Biochemist: The target is the tRNA threonylcarbamoyladenosine biosynthesis protein TsaE from Candidatus Saccharibacteria: MNFEKEIKSTDEMIAFGEEIGRQISEGMVLELVGDVGAGKTTFTKGLAKGLGISETVQSPTFTISRVYEGEKLTLSHYDFYRLNDYGIMEMELAENLSNPKNVTVVEWAGDLAEILPKKHLKLVFESLSENQRKVKVREVQ

The starting minibinder is: GSLFRLRFANSIFYFAVDSDGSPEEKRDRVKFIVEQIAAEIADDPAKRPVRVDAEYDPERREYRVVVYYANGSAVYLIAPLVRQ

A model of the two together, with the target as the first chain:
């Protein structure tokens, strides 16, 4: 899966995430790369909908991650923006990554990107203007 | 830092508490974080918790937390230490 998609609104970003989520049938890892406000959490809100998760995804303010349990799949959402000590999360993340029911979304991976599976989906979010984004999607191996 | 896990309202949250500081300072930080989690879960901001208590159990290596609501109800939660 290698393509680019131009996104012109919050609703389009949610819809894009939902389309991706509906296509996921087993655990996988999505690495989201982009600056603040580039649409990573908005995409993840859509992804959760596509996975059939009823809770609304929000950017964590004071937590590192939130796990949403679905009927078939689990969404594990990590955001390391505020994390100063990556070491305390390394083993916990590795354990979650090994679970075949987990759809794992990682924002702001930083040094922890090195422990992601070699095979995963990487999404690069770029702001083109105030309301326009481009999402580059590629499989990493 | 120390990593804790909290199961609350059909979700699992992970949060970190700095290893520095007194037991009282760490407890206050946990109270604050859990208060924010409880507010995030609430569908209606007016149904936020009115008080959160927390105590660390060193034998079980966990925080025992109580969230109190205005109607007199309380939710009892456990946040075990996962990593330090």
């Amino acid at each position: 899966m290698n393509f680019e998609k131009e996104i012109k609104s919050t609703d389009e970003m949610i819809a894009f995430g939902e389309e991706i989520g509906r296509q996921i049938s087993e655990g996988m890892v999505l690495e989201l790369v982009g600056d603040v406000g580039a649409g990573k959490t908005t995409f993840t809100k859509g992804l959760a909908k596509g996975l059939g998760i009823s809770e609304t995804v929000q950017s964590p303010t004071f937590t590192i991650s939130r796990v949403y349990e679905g009927e078939k799949l689990t969404l594990s959402h990590y955001d390391f923006y505020r994390l100063n000590d990556y070491g305390i999360m390394e083993m916990e993340l590795a354990e979650n990554l090994s679970n075949p029911k987990n759809v794992t979304v990682v924002e702001w991976a930083g040094d922890l990107a090195e422990i992601l599976p070699k095979k995963h989906l990487k999404l690069v979010f770029e702001s083109l203007s105030e309301n326009q984004r481009k999402v580059k999607v590629r499989e990493v191996q | 830092g120390s990593l804790f896990r909290l199961r609350f309202a059909n979700s699992i949250f992970y949060f970190a508490v700095d290893s520095d500081g007194s037991p009282e300072e760490k407890r206050d930080r946990v109270k604050f974080i859990v208060e924010q989690i409880a507010a995030e879960i609430a569908d209606d901001p007016a149904k936020r918790p009115v008080r959160v208590d927390a105590e660390y159990d060193p034998e079980r290596r966990e925080y025992r937390v109580v969230v109190y609501y205005a109607n007199g109800s309380a939710v009892y939660l456990i946040a075990p230490l996962v990593r330090q």

Structural biologist: Every structure and outcome here is a computed prediction, with nothing measured.

Biochemist: The first step combines Y14P and R83H. The binder's Tyr14, on strand 2, pairs its backbone with target Ile64 and Ser65 and hydrogen-bonds to Glu92. Its loop residue Arg83 rests against target Ile88 and Met91. Quick sanity check: gain, loss, or wash?

Structural biologist: A predicted loss, with no reliable placement on the target. Proline lacks a backbone NH and probably disrupts the strand pairing, though His83 may contribute. The starting design remains the template, the best design so far, on which each step builds.

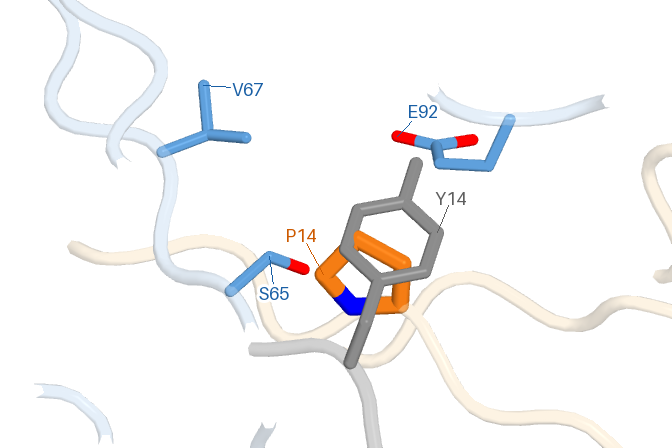
Y14P, with the old side chain in gray, the new one in orange, and target Ser65, Val67 and Glu92 in blue. The close-ups each come from a single predicted structure, whose polar contacts are dashed; the text follows the consensus of the predictions, so the two can differ.

Biochemist: Next come R7K and F15I. Binder Arg7, on strand 1, forms a salt bridge with target Glu69, and Phe15, on strand 2, leans on target Thr63. Might this variant bind more poorly?

Structural biologist: Yes, poorer binding is expected, and its position becomes uncertain. Lysine has less reach and isoleucine less surface for packing, so either could be responsible.

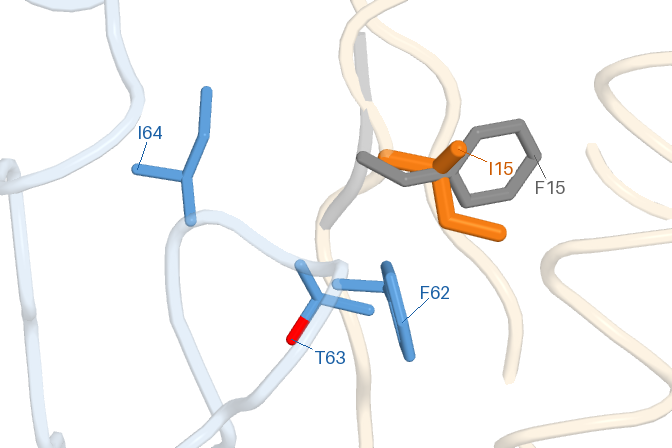
F15I beside target Phe62, Thr63 and Ile64.

Biochemist: Gln36, on binder helix 1, lies against target Phe62. Give me a call on Q36L: keep, cut, or indifferent?

Structural biologist: Cut; predicted binding worsens. Leucine seems a natural partner for an aromatic ring, and without a dependable complex, the contacts offer no explanation.

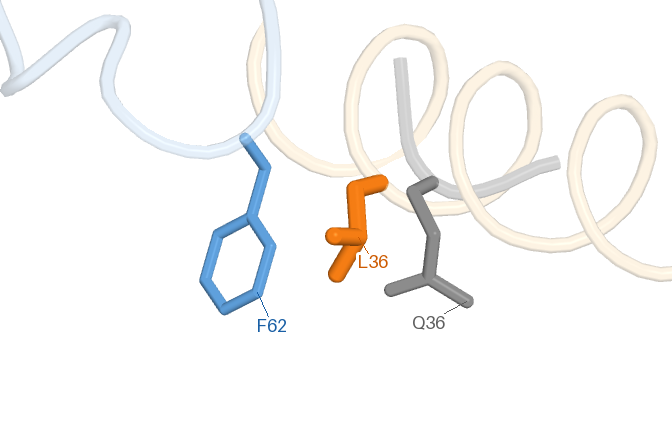
Q36L beside target Phe62.

Biochemist: Now S11E with F32N. Ser11, on binder strand 2, hydrogen-bonds to target Arg66, while Phe32, on helix 1, meets target Phe62. Gain, loss, or wash?

Structural biologist: A modelled loss, with no clear binding arrangement. Losing the aromatic contact could hurt, as could putting a longer side chain in serine's place, but I can't separate them.

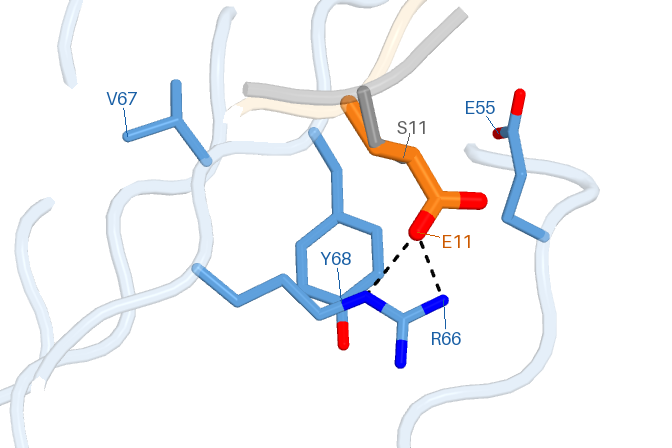
S11E with target Glu55, Arg66, Val67 and Tyr68.

Biochemist: Take G1M and I41V. The binder's N-terminal Gly1 grazes target Asp85 and Ile88, and its helix 1 residue Ile41 has no consistent target contact. Should we expect poorer binding?

Structural biologist: No; it is predicted to bind better, so both replacements enter the template. Met1 brushes target Ile88, Val41 brushes target Arg66, and binder Arg83 gains a salt bridge with target Glu92. Those contacts don't reveal which replacement matters.

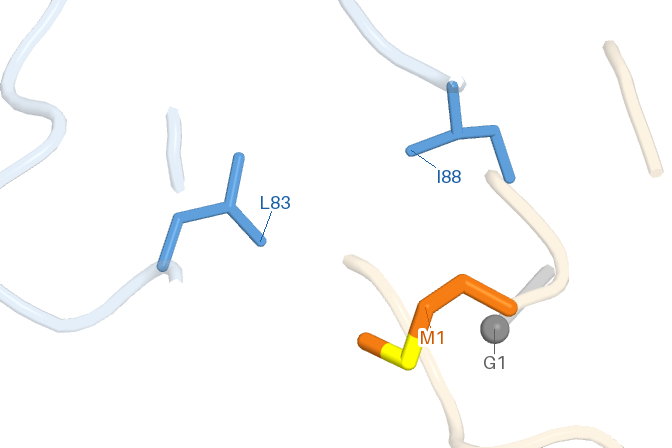
G1M near target Leu83 and Ile88.

Biochemist: F32Y adds a hydroxyl to the binder ring that meets target Phe62. Keep, cut, or indifferent?

Structural biologist: Cut; computed binding worsens. Tyr32 still meets that ring, so the cause is unclear. Perhaps the hydroxyl is costly to shield from water.

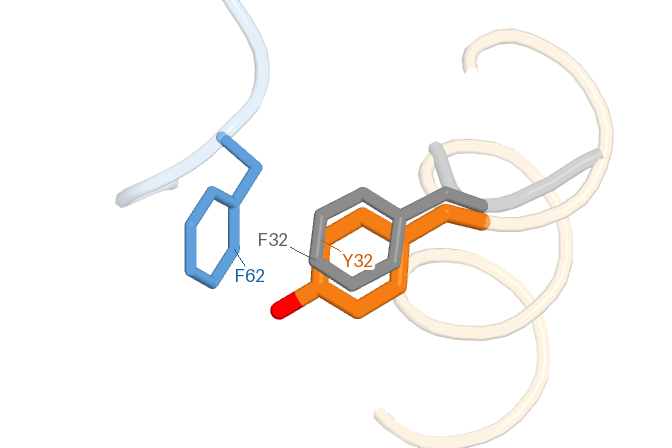
F32Y beside target Phe62.

Biochemist: Y14Q changes the binder tyrosine that pairs with target Ile64 and Ser65 and hydrogen-bonds to Glu92. Quick check: gain, loss, or wash?

Structural biologist: A predicted gain, and the new template. Gln14 keeps the backbone pairing and still lies against target Glu92, but now directs a further hydrogen bond to Ser65 instead. Binder Arg5 gains a salt bridge with Glu92, while binder Leu3 loses contact with target Ile88. A slimmer polar side chain may suit this polar patch and give Arg5 room.

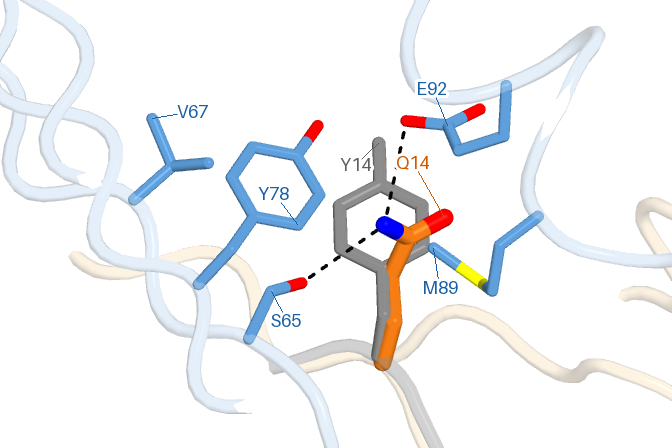
Y14Q among target Ser65, Val67, Tyr78, Met89 and Glu92.

Biochemist: Ile12, on binder strand 2, both pairs its backbone with target Val67 and nestles against it. Might I12R bind more poorly?

Structural biologist: Yes, far poorer binding is expected, and no trustworthy complex emerges. Isoleucine favors strands and complements valine, whereas a long, charged arginine probably unsettles that pairing.

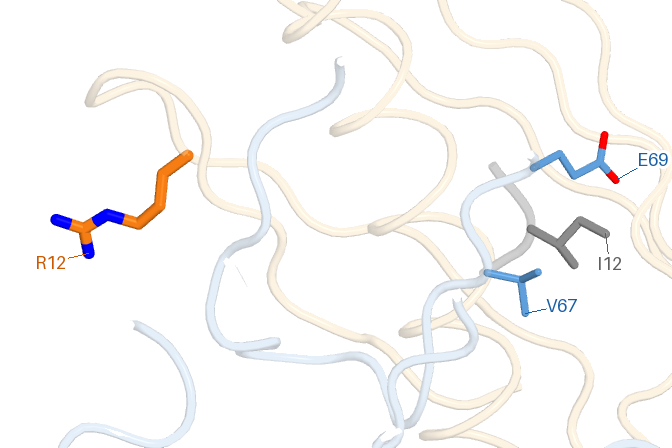
I12R laid onto the earlier design's pose, with target Val67 and Glu69.

Biochemist: V41I restores isoleucine where binder Val41 grazes target Arg66. What's your call?

Structural biologist: Cut; predicted binding worsens, and Ile41 again lacks a lasting contact. That suggests valine contributes to the gain it shares with Met1, although so faint a contact hardly explains why.

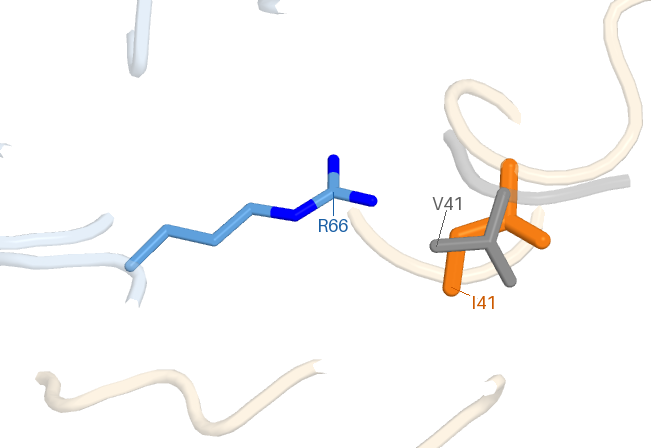
V41I near target Arg66.

Biochemist: V82L enlarges a binder loop residue that only just reaches target Glu92. Gain, loss, or wash?

Structural biologist: A computed loss. Leu82 makes the same marginal contact, but binder Gln14 loses its extra hydrogen bond to target Ser65. The added bulk may disturb that polar network indirectly.

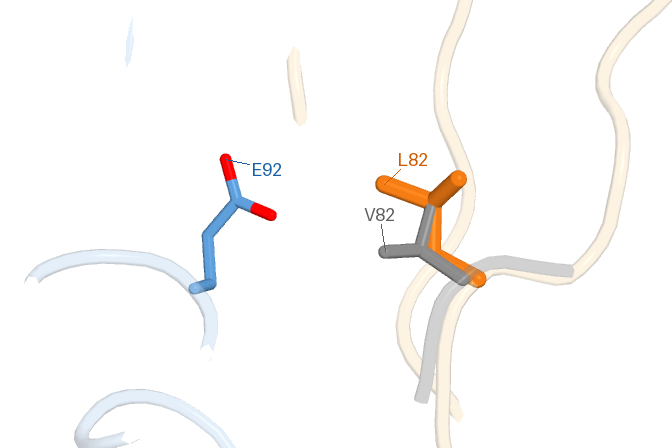
V82L near target Glu92.

Biochemist: Consider L6V on binder strand 1 with Y76N on strand 5. Neither original residue holds a target contact. Might binding suffer?

Structural biologist: No; better binding is expected, and both join the template. Neither new residue engages the target, so contacts don't explain it. An effect on the binder's own fold is possible.

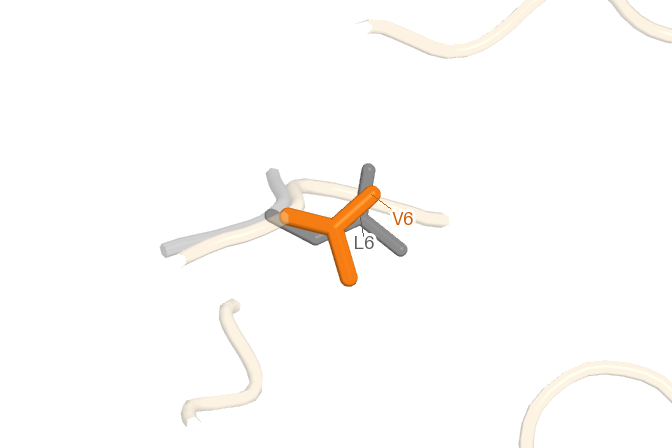
L6V, with no target residue close enough to draw.

Biochemist: Now Q14Y with A16L, both on binder strand 2. Gln14 currently hydrogen-bonds to target Ser65 and Glu92 alongside its backbone pairing, and Ala16 skims target Ile64 and Ile88. Keep, cut, or indifferent?

Structural biologist: Cut; predicted binding worsens greatly. Tyr14 retains the pairing and the Glu92 hydrogen bond, binder Leu16 and Leu3 both press against Ile64 and Ile88, and binder Asn10 gains a backbone bond with target Glu69. However, the extra Ser65 bond disappears, as do binder Arg5's salt bridge with Glu92 and binder Met1's contact with target Asp85. The polar losses may outweigh the added packing, but this step alone can't assign blame.

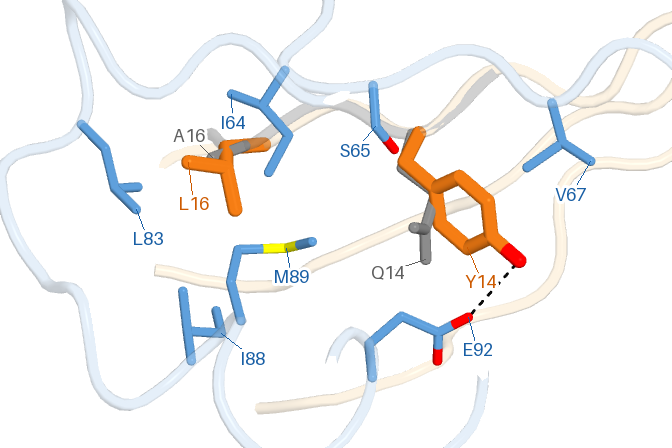
Q14Y and A16L with target Ile64, Ser65, Ile88 and Glu92 among their neighbors.

Biochemist: And A16L alone, replacing that lightly touching alanine while Gln14 stays: gain, loss, or wash?

Structural biologist: A predicted gain, so the template takes Leu16. It settles against target Ile88, as do binder Leu3 and Arg83, although Met1 loses its packing with target Asp85. Leucine probably fills out a hydrophobic cluster. This points to Tyr14 as the liability in the previous step, at least alongside Leu16.

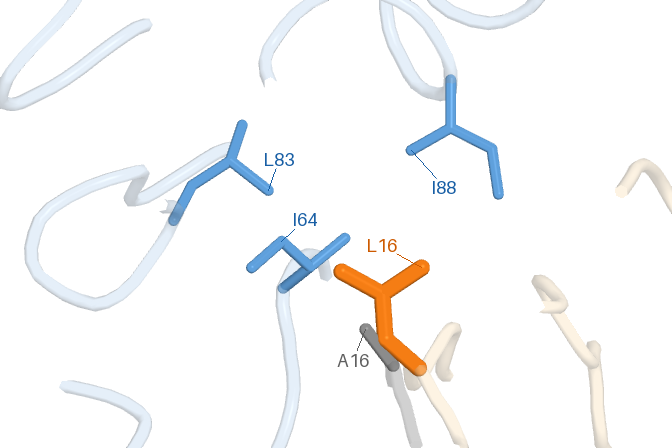
A16L with target Ile64, Leu83 and Ile88.

Biochemist: Next are N10R and S11E. The binder's loop residue Asn10 hydrogen-bonds to target Glu55, and its Ser11 to target Arg66. Might this pair bind more poorly?

Structural biologist: Yes, much poorer binding is expected, with no convincing placement. The charges look complementary, but the longer side chains may not fit. Both variants carrying Glu11 fare worse, though neither isolates it.

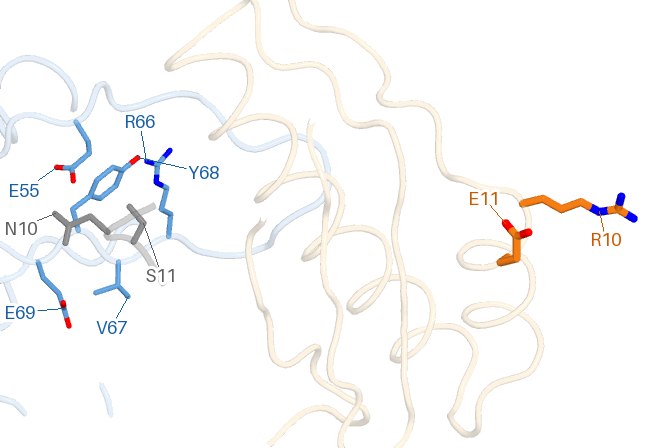
N10R and S11E laid onto the earlier design's pose, with target Glu55, Arg66, Val67, Tyr68 and Glu69.

Biochemist: Pro80, on binder strand 5, has no regular partner on the target. Give me a call on P80K.

Structural biologist: Indifferent; modelled binding is about flat, and the template keeps proline. Lys80 finds no partner either, which probably explains the tolerance.

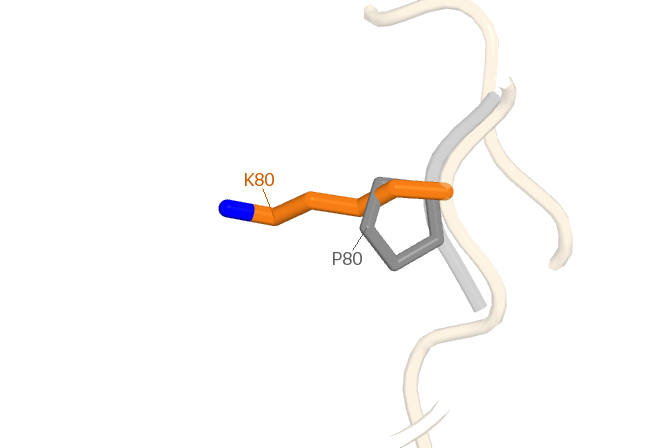
P80K, with no target residue near enough to show.

Biochemist: Take S2I with A54G. Ser2, on binder strand 1, grazes target Ile88, and Ala54, on strand 3, makes no persistent target contact. Gain, loss, or wash?

Structural biologist: A computed gain, and both go into the template. Ile2 still only grazes Ile88 and Gly54 stays unengaged, but binder Ile33 now meets target Phe62. Helix 1 may settle differently, though I can't credit either replacement alone.

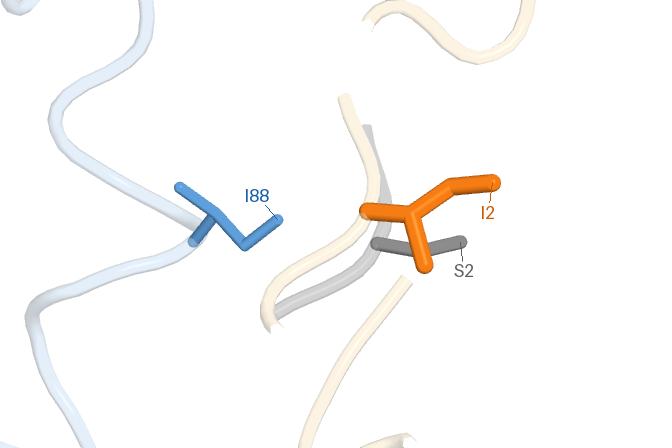
S2I near target Ile88.

Biochemist: Glu40, on binder helix 1, rests against target Gln58 and forms a salt bridge with target Arg66. Might E40Y bind more poorly?

Structural biologist: Yes, far poorer binding is predicted. Tyr40 keeps the Gln58 contact and binder Arg83 gains packing with target Glu92, but the salt bridge is gone. Arg66 probably needs a negative partner here, which tyrosine can't supply.

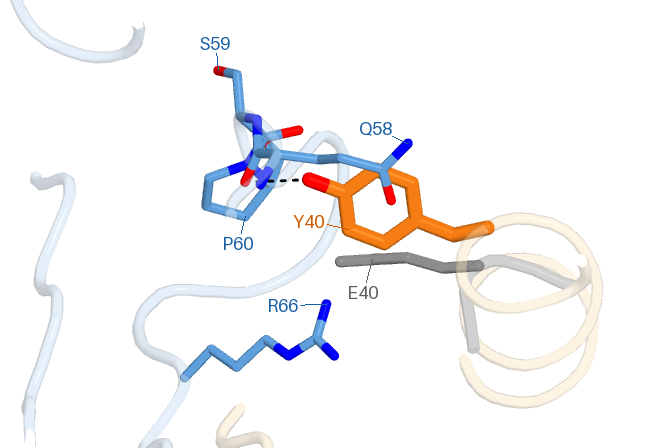
E40Y with target Gln58, Ser59, Pro60 and Arg66.

Biochemist: Which design comes out best overall?

Structural biologist: The template carrying G1M, S2I, L6V, Y14Q, A16L, I41V, A54G and Y76N. It has a confidently modelled interface and is predicted to bind far better than the start. Its sequence is: MILFRVRFANSIFQFLVDSDGSPEEKRDRVKFIVEQIAAEVADDPAKRPVRVDGEYDPERREYRVVVYYANGSAVNLIAPLVRQ

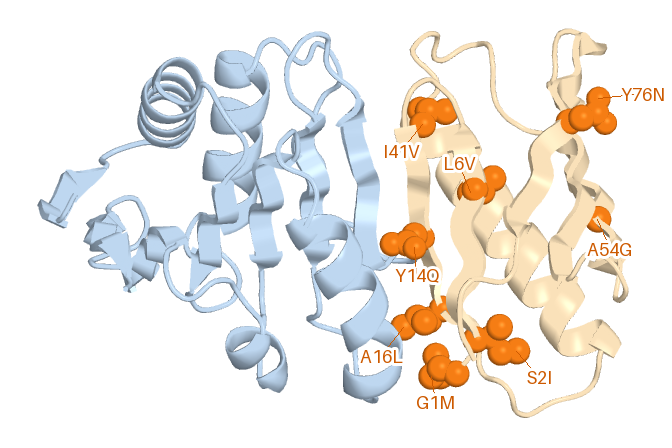
The whole final complex, with the target in pale blue, the binder in pale orange, and side chains that differ from the start as orange spheres.

Biochemist: So what does this target want from a binder?

Structural biologist: The predictions favor a binder strand that pairs with target Ile64, Ser65 and Val67, using a strand-forming hydrophobic residue such as Ile12 and a slim polar one such as Gln14. Along that strand, small Ser11 hydrogen-bonds to target Arg66, Phe13 and Phe15 cover target Thr63, and Leu16 joins binder Leu3 and Arg83 around target Ile88.

On helix 1, they favor Phe32, Ile33 and Gln36 around target Phe62, Ile37 against target Thr63, an acidic Glu40 facing target Arg66, and valine over isoleucine at position 41. Binder Arg5, Arg7 and Arg83 add salt bridges to target Glu92, Glu69 and Glu95, respectively.

Biochemist: And what should a designer avoid?

Structural biologist: The predictions argue most strongly against arginine at binder position 12, tyrosine at 40, and tyrosine at 14 alongside Leu16. They also disfavor tyrosine at 32 and leucine at 36 or 82. Proline at 14 and glutamate at 11 are suspect, though they appear only with other replacements. Overall, they favor adding hydrophobic packing where it leaves the strand pairing and its surrounding polar contacts intact.